# Minibinder design against a SiaC family regulatory phosphoprotein

The target was a SiaC family regulatory phosphoprotein domain-containing protein from Pseudomonadota.

Target sequence: MESLRLEPAKSTPLVDFNVSTRIFTIKGESYPENSFKFYEPILQWLDAFFEQVTDQDVTKLEISLPYINTSSSKCILMLLEKFEKAYQDGKSVVVNWYYDEENESEMECAQDFKEYVELEFNLIAEKGS

Starting binder: MSLRRAAFQLKRALNFLEYRIQQYREGGGEDPEEHLAQIREAREEFREALEEFEEALERELQQ

Predicted structure:
């Protein structure tokens, strides 16, 4: 299947799901007017990808979301649930969530998402850049 | 939405409201109308999340 790439915009993050490297990146702020419209093709792509995966290569989800509105948060949770289901089905997945260590809200958001799933979920503190 | 999901989103909305209140307090009184508008927006998001939680709870009680 083809890799998924959506360029970053003012209100939507970069999405770069590379099937060759198995590095799936979501980076940037997310506050689109219609979060479902933005995220639906991403969620559908993930469904198709996990239906086809038969190997044990690790799929790495790399997330940096310094700000997300409530509707985007719902979509990110749906995305993480797809990774969690893949994990429960025996597939190799890991989430690396990057957050600004000086931003308490960003840190708490990352911690909350980590607690929602059982898959390997690494919280990576970064110095504000 | 499931009850677990609705509870998660309610927590996110409350945390964001607390964040906006903290920004207002740390702003030293500068531009209070903008900060208060941000608090009102976060409050509305919290109210909506609470409504969704109550609907999910009602569905659980009906099964």

All structures and binding effects here were computed rather than measured, and may be mistaken.

## The binder's first helix

The first variant changed K to R at position 11 and R to E at position 12. Predicted binding was reduced. Neither it nor the starting binder could be placed reliably on the target, so contacts offered no explanation.

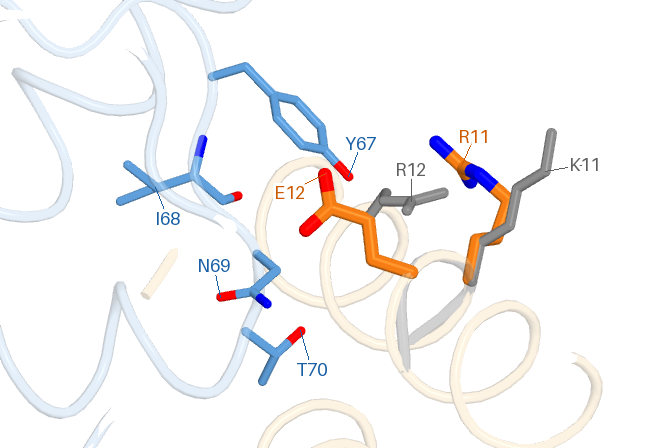
K to R at 11 and R to E at 12 near target Y67 to T70, with the old binder overlaid on the new pose (old side chains gray, new orange, target blue). Throughout, dashed lines are the polar contacts of just the one model drawn; the description keeps to bonds found in a majority of the models.

Mutating F to P at position 8 and K to W at position 11 was predicted to be deleterious. Proline may have disturbed the helix, but the pose remained uncertain.

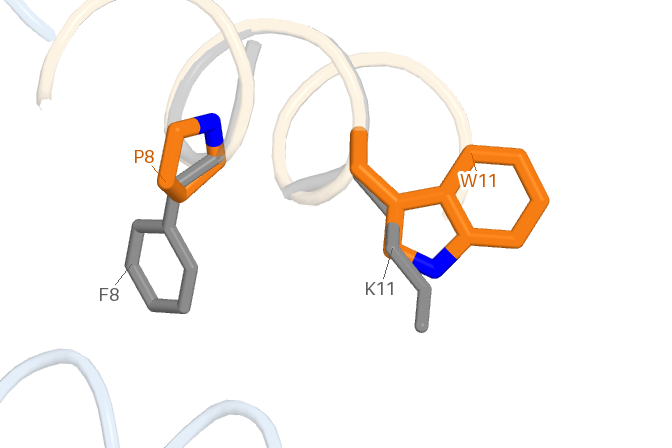
F to P at 8 and K to W at 11, overlaid with the old binder, with no target residue close enough to draw.

With K to A at position 11 and R to Q at position 12, the binder was predicted to bind more weakly. There was again no dependable pose to interpret, and the starting design remained the parent.

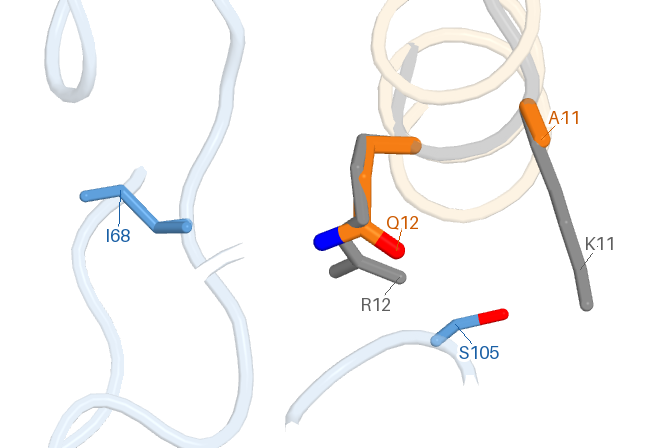
K to A at 11 and R to Q at 12, overlaid with the old binder, near target I68 and S105.

Changing R to K at position 5 and Q to F at position 9 improved predicted binding, and this variant became the parent. A defined pose emerged: binder K5 formed a salt bridge with target E81 and lay against L77 and Y116, while binder F9 rested on target S73, K74 and L77. The ring plausibly supplied a hydrophobic anchor, although the two mutations were not separated.

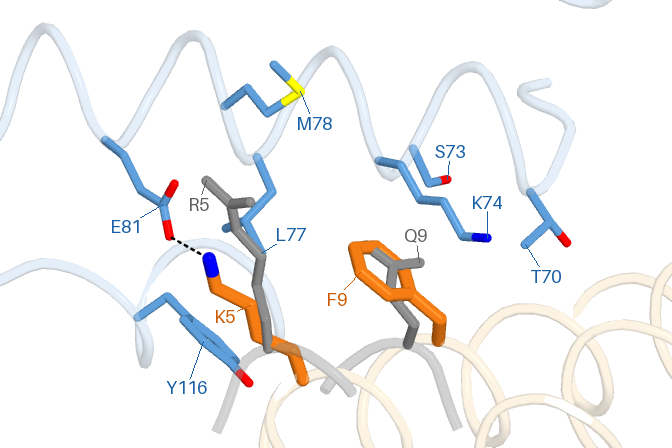
R to K at 5 and Q to F at 9 beside target S73, K74, L77, E81 and Y116.

R to L at position 4 was predicted to be neutral and was not kept. The arginine had leaned on target Y116 and hydrogen-bonded to it through the binder backbone. Leucine only grazed Y116, suggesting that those contacts added little.

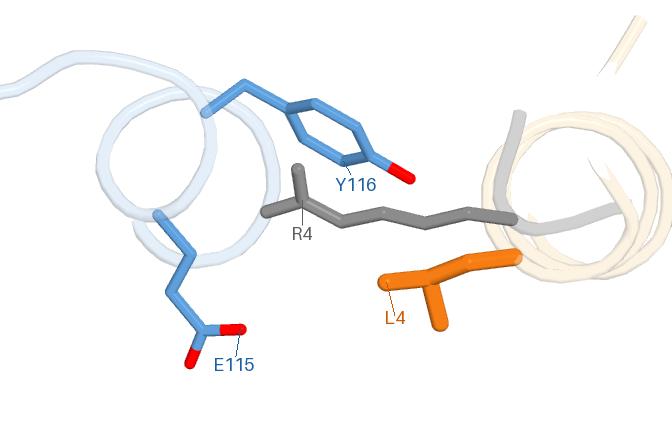
R to L at 4 near target E115 and Y116.

## The target's loops and the helix around D112

The next variant, F to Y at position 16 with E to K at position 41, was predicted to bind much more tightly and became the parent. Where phenylalanine had only brushed target I68, tyrosine packed against I68 and N69. On the binder's second helix, position 41 went from no stable contact to a salt bridge with target E33, and E45 gained hydrogen bonds to target S71. Fuller packing and complementary charge may both have helped.

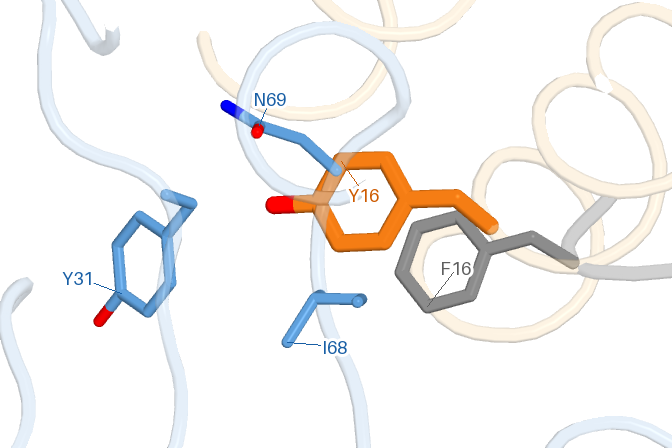
F to Y at 16 beside target Y31, I68 and N69.

F to L at position 8 was predicted to be beneficial and was carried forward. Leucine kept the contacts with target D112 and Y116 but not F113, and binder K5 lost touch with Y116. A smaller side chain may have fitted more easily, though lost contacts alone did not explain the gain.

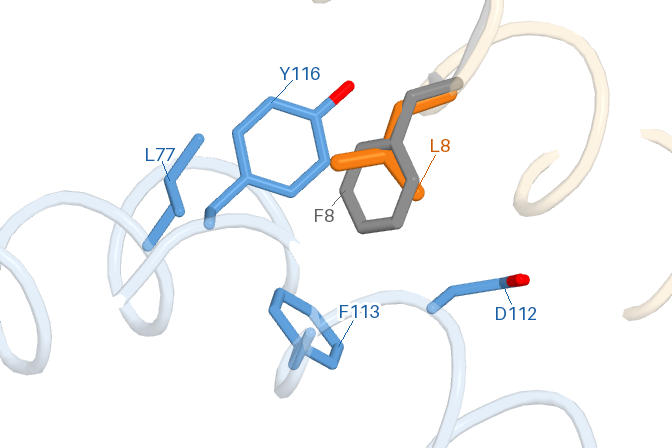
F to L at 8 among target L77, D112, F113 and Y116.

## The binder's second helix and N-terminal end

Combining Q to M at position 38 with E to R at position 52 greatly reduced predicted binding. Methionine lay on target Y31 as glutamine had, but position 52 lost its salt bridge to target K74, and binder E45 lost its hydrogen bonds to target S71. Reversing the charge opposite a lysine seemed the likelier cause.

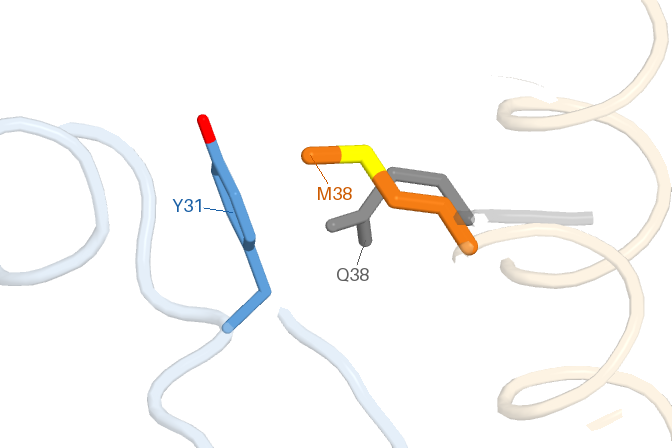
Q to M at 38 beside target Y31.

After E to A at binder position 33, predicted binding was unchanged, and the parent stayed. Neither side chain made lasting contact with the target.

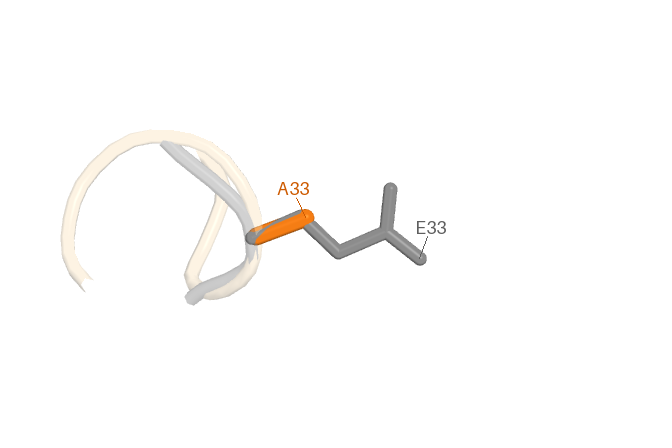
E to A at binder position 33, with no target residue close enough to draw.

R to Q at position 4 together with E to Y at position 52 was predicted to be strongly deleterious. In the parent, R4 had met target E115 and Y116, and E52 had paired with target K74, but this variant had no trustworthy pose. Since R4 had been replaceable earlier, suspicion fell on the loss of E52.

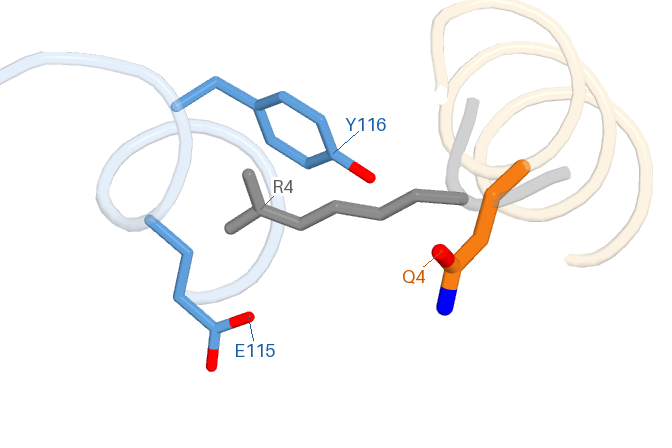
R to Q at 4 near target E115 and Y116, with the variant overlaid on the parent's pose.

A variant with K to R at position 5 and Q to E at position 38 was predicted to be neutral and was set aside. Arginine preserved the packing on target L77 and the salt bridge to E81, so either long, positive side chain appeared to serve. Position 38 largely withdrew from target Y31 at no evident cost.

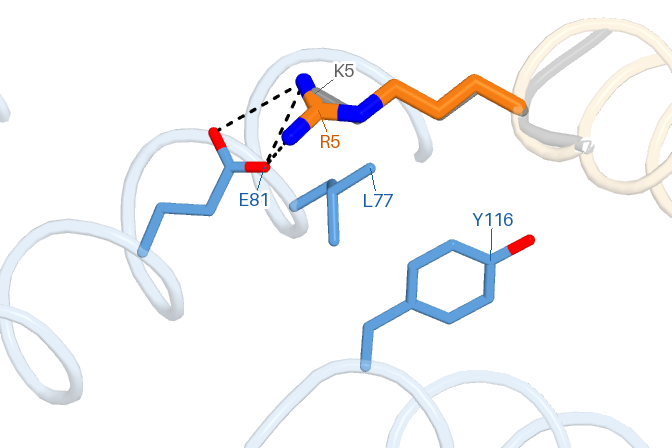
K to R at 5 beside target L77, E81 and Y116.

## The centre of the interface

Mutating K to L at position 11 and Y to W at position 19 sharply reduced predicted binding. Leucine gave up the lysine's salt bridge and packing with target D112. Tryptophan still lay on target Y67 but replaced a hydrogen bond to E29 with packing. Binder Q38 also left target Y31, and binder E45 lost its bond to the target S71 backbone. This variant alone could not show which mutation was responsible.

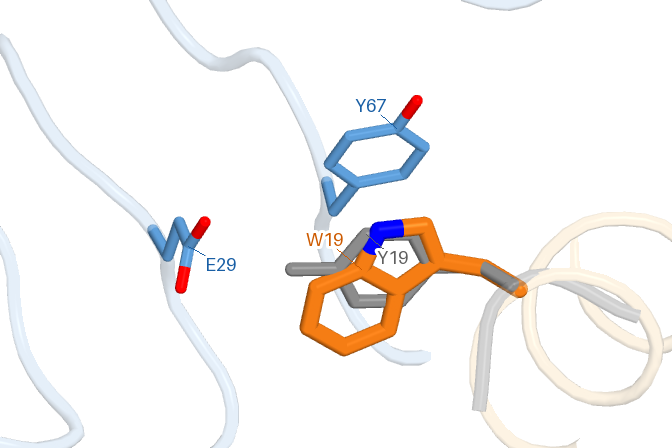
Y to W at 19 beside target E29 and Y67.

With F to D at position 9 and R to Y at position 12, the binder was predicted to bind far more weakly, and its placement became uncertain. Parent F9 had covered target S73, K74 and L77, while R12 had touched target S73 and C109 and paired with D112. Removing a hydrophobic anchor and a charge pair together probably unsettled the interface.

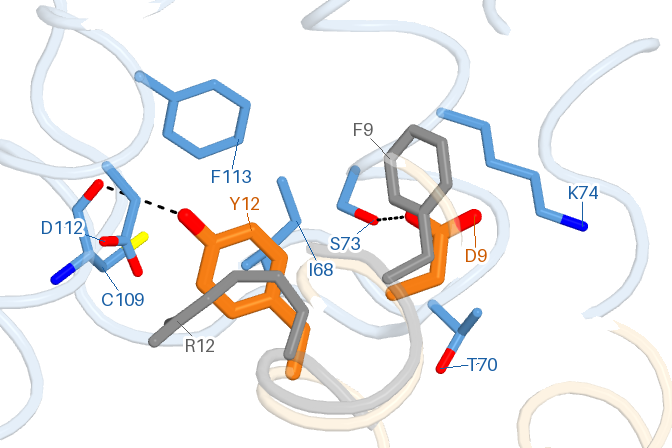
F to D at 9 and R to Y at 12 near target S73, K74, C109 and D112.

On its own, Y to E at position 16 was predicted to be highly deleterious. Glutamate hydrogen-bonded to target Y67 and T70, and binder R20 gained a bond to Y67. However, packing on target I68 disappeared, as did that of binder R12, Q38 and E45 on target S73, Y31 and N69, respectively. The new polar bonds apparently could not replace an aromatic ring, perhaps because burying a charge is costly.

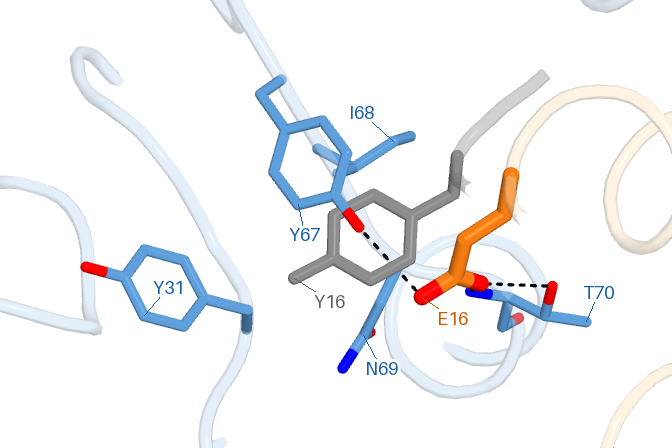
Y to E at 16 among target Y31 and Y67 to T70.

Predicted binding fell steeply with R to L at position 12 and E to D at position 45. Leucine packed on target C109 and F113 but could not pair with D112. The glutamate had hydrogen-bonded to target T70 and S71, whereas aspartate merely touched T70. One carbon shorter, it may have been unable to reach the same partners at the start of that target helix.

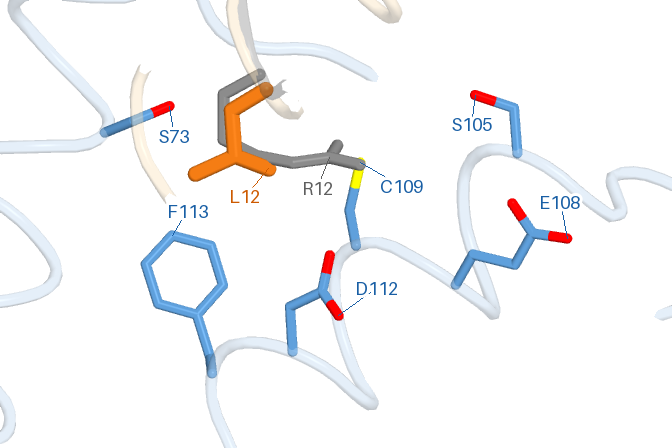
R to L at 12 near target S73, C109, D112 and F113.

## Along the first helix, from target Y31 to Y116

Changing N to P at position 15, Y to W at position 19 and Q to R at position 62 improved predicted binding, giving a new parent. Tryptophan traded the hydrogen bond to target E29 for packing across E29, Y31 and Y67. Position 15 remained marginal, and position 62 had no stable contact before or after. Binder L8 and Y16 gained packing on target F113 and Y31, respectively, while binder R12 and A13 lost it on S73 and T70. Broader aromatic packing may have helped, but no mutation was isolated. Tolerance of W19 here suggested that its earlier setback owed more to losing K11.

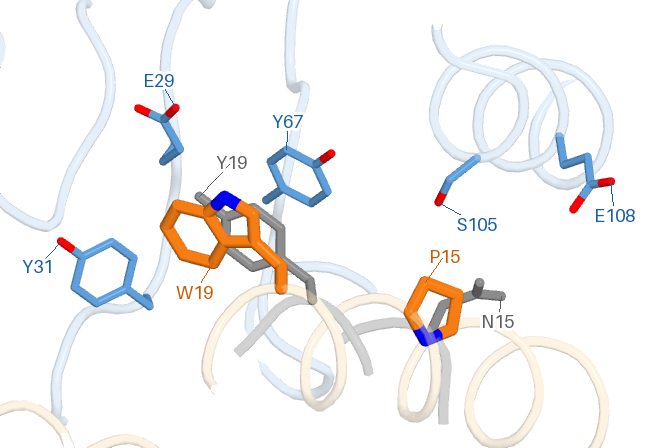
N to P at 15 and Y to W at 19 near target E29, Y31, Y67, S105 and E108.

A variant carrying R to M at position 12, Y to F at position 16 and R to E at position 47 was predicted to bind much more weakly. Methionine added packing on target I68, S73 and F113, phenylalanine added target Y67, and position 47 stayed out of contact. Yet target D112 lost its salt bridge to position 12 and its packing with binder K11. Extra nonpolar contact seemingly did not offset losing the charge, the tyrosine hydroxyl or both.

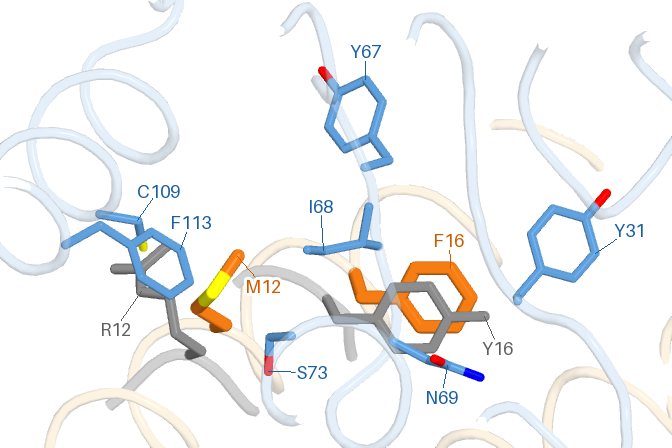
R to M at 12 and Y to F at 16 among target Y31, Y67, I68, C109 and F113.

R to M at position 4 plus P to K at position 15 was predicted to be deleterious. Methionine kept the backbone hydrogen bond to target Y116 but lost the packing there and the bond to E115, and binder L8 left target F113. Binder K15, replacing a proline that had skimmed target S105, joined K11 in forming salt bridges to target E108. Added charge pairs thus did not guarantee a gain, and the cause of the decline stayed unresolved.

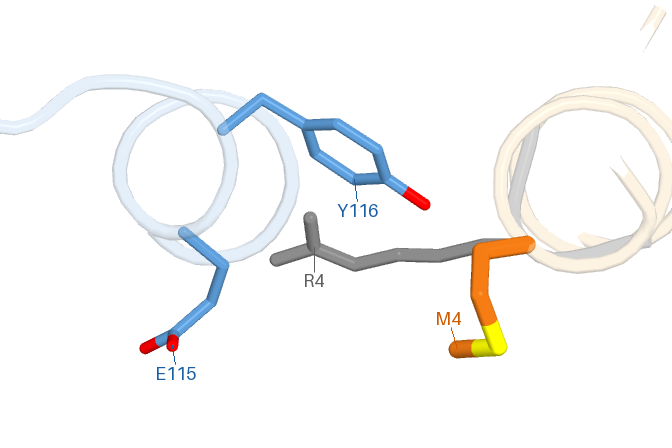
R to M at 4 beside target E115 and Y116.

Mutating K to S at position 5 and L to N at position 8 greatly reduced predicted binding. Both new residues hydrogen-bonded to target Y116, but the salt bridge to target E81 and the packing on L77 and F113 were gone. Binder R4 also lost its hydrogen bonds, and K11 its packing on target D112. Short polar side chains appeared poorly suited to this partly hydrophobic patch.

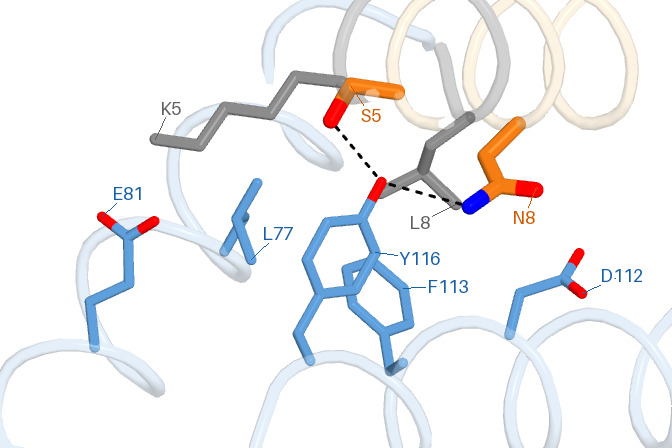
K to S at 5 and L to N at 8 among target L77, E81, D112, F113 and Y116.

## The whole interface

The best design carried K5, L8, F9, P15, Y16, W19, K41 and R62 as its mutations. It had a confidently modelled interface and was predicted to bind far more tightly than the starting binder.

Final binder: MSLRKAALFLKRALPYLEWRIQQYREGGGEDPEEHLAQIRKAREEFREALEEFEEALERELRQ

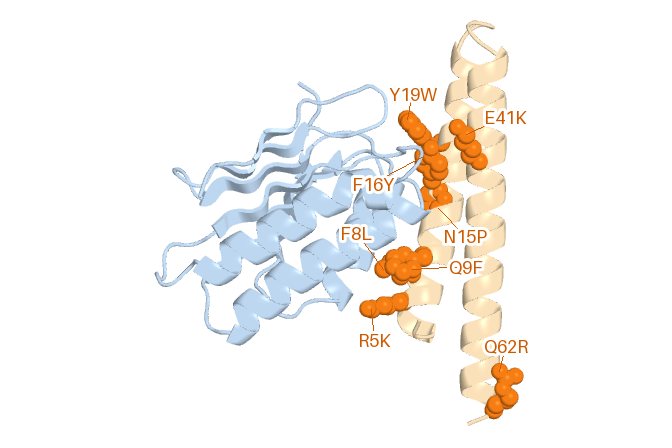
The final complex, with the target pale blue, the binder pale orange and the side chains that differ from the start as orange spheres.

The predictions favored a hydrophobic stripe along the binder's first helix: leucine at 8 against target F113 and Y116, phenylalanine at 9 against S73, K74 and L77, and aromatic residues at 16 and 19 over the target loops bearing Y31 and Y67 to N69. Single mutations supported leucine over phenylalanine at 8 and tyrosine over glutamate at 16. The other preferences were inferred from combined changes.

Around that stripe, the predictions favored complementary charges: lysine or arginine at 5 for target E81, positive residues at 11 and 12 for D112, lysine at 41 for E33, and glutamate at 52 for K74. Glutamate at binder position 45 supplied hydrogen bonds to target T70 and S71. Binder positions 4, 33 and 38 tolerated at least some change. The changes to avoid were making the stripe polar or acidic, shortening E45, and giving up the salt bridges at 11, 12 or 52, even in exchange for more packing.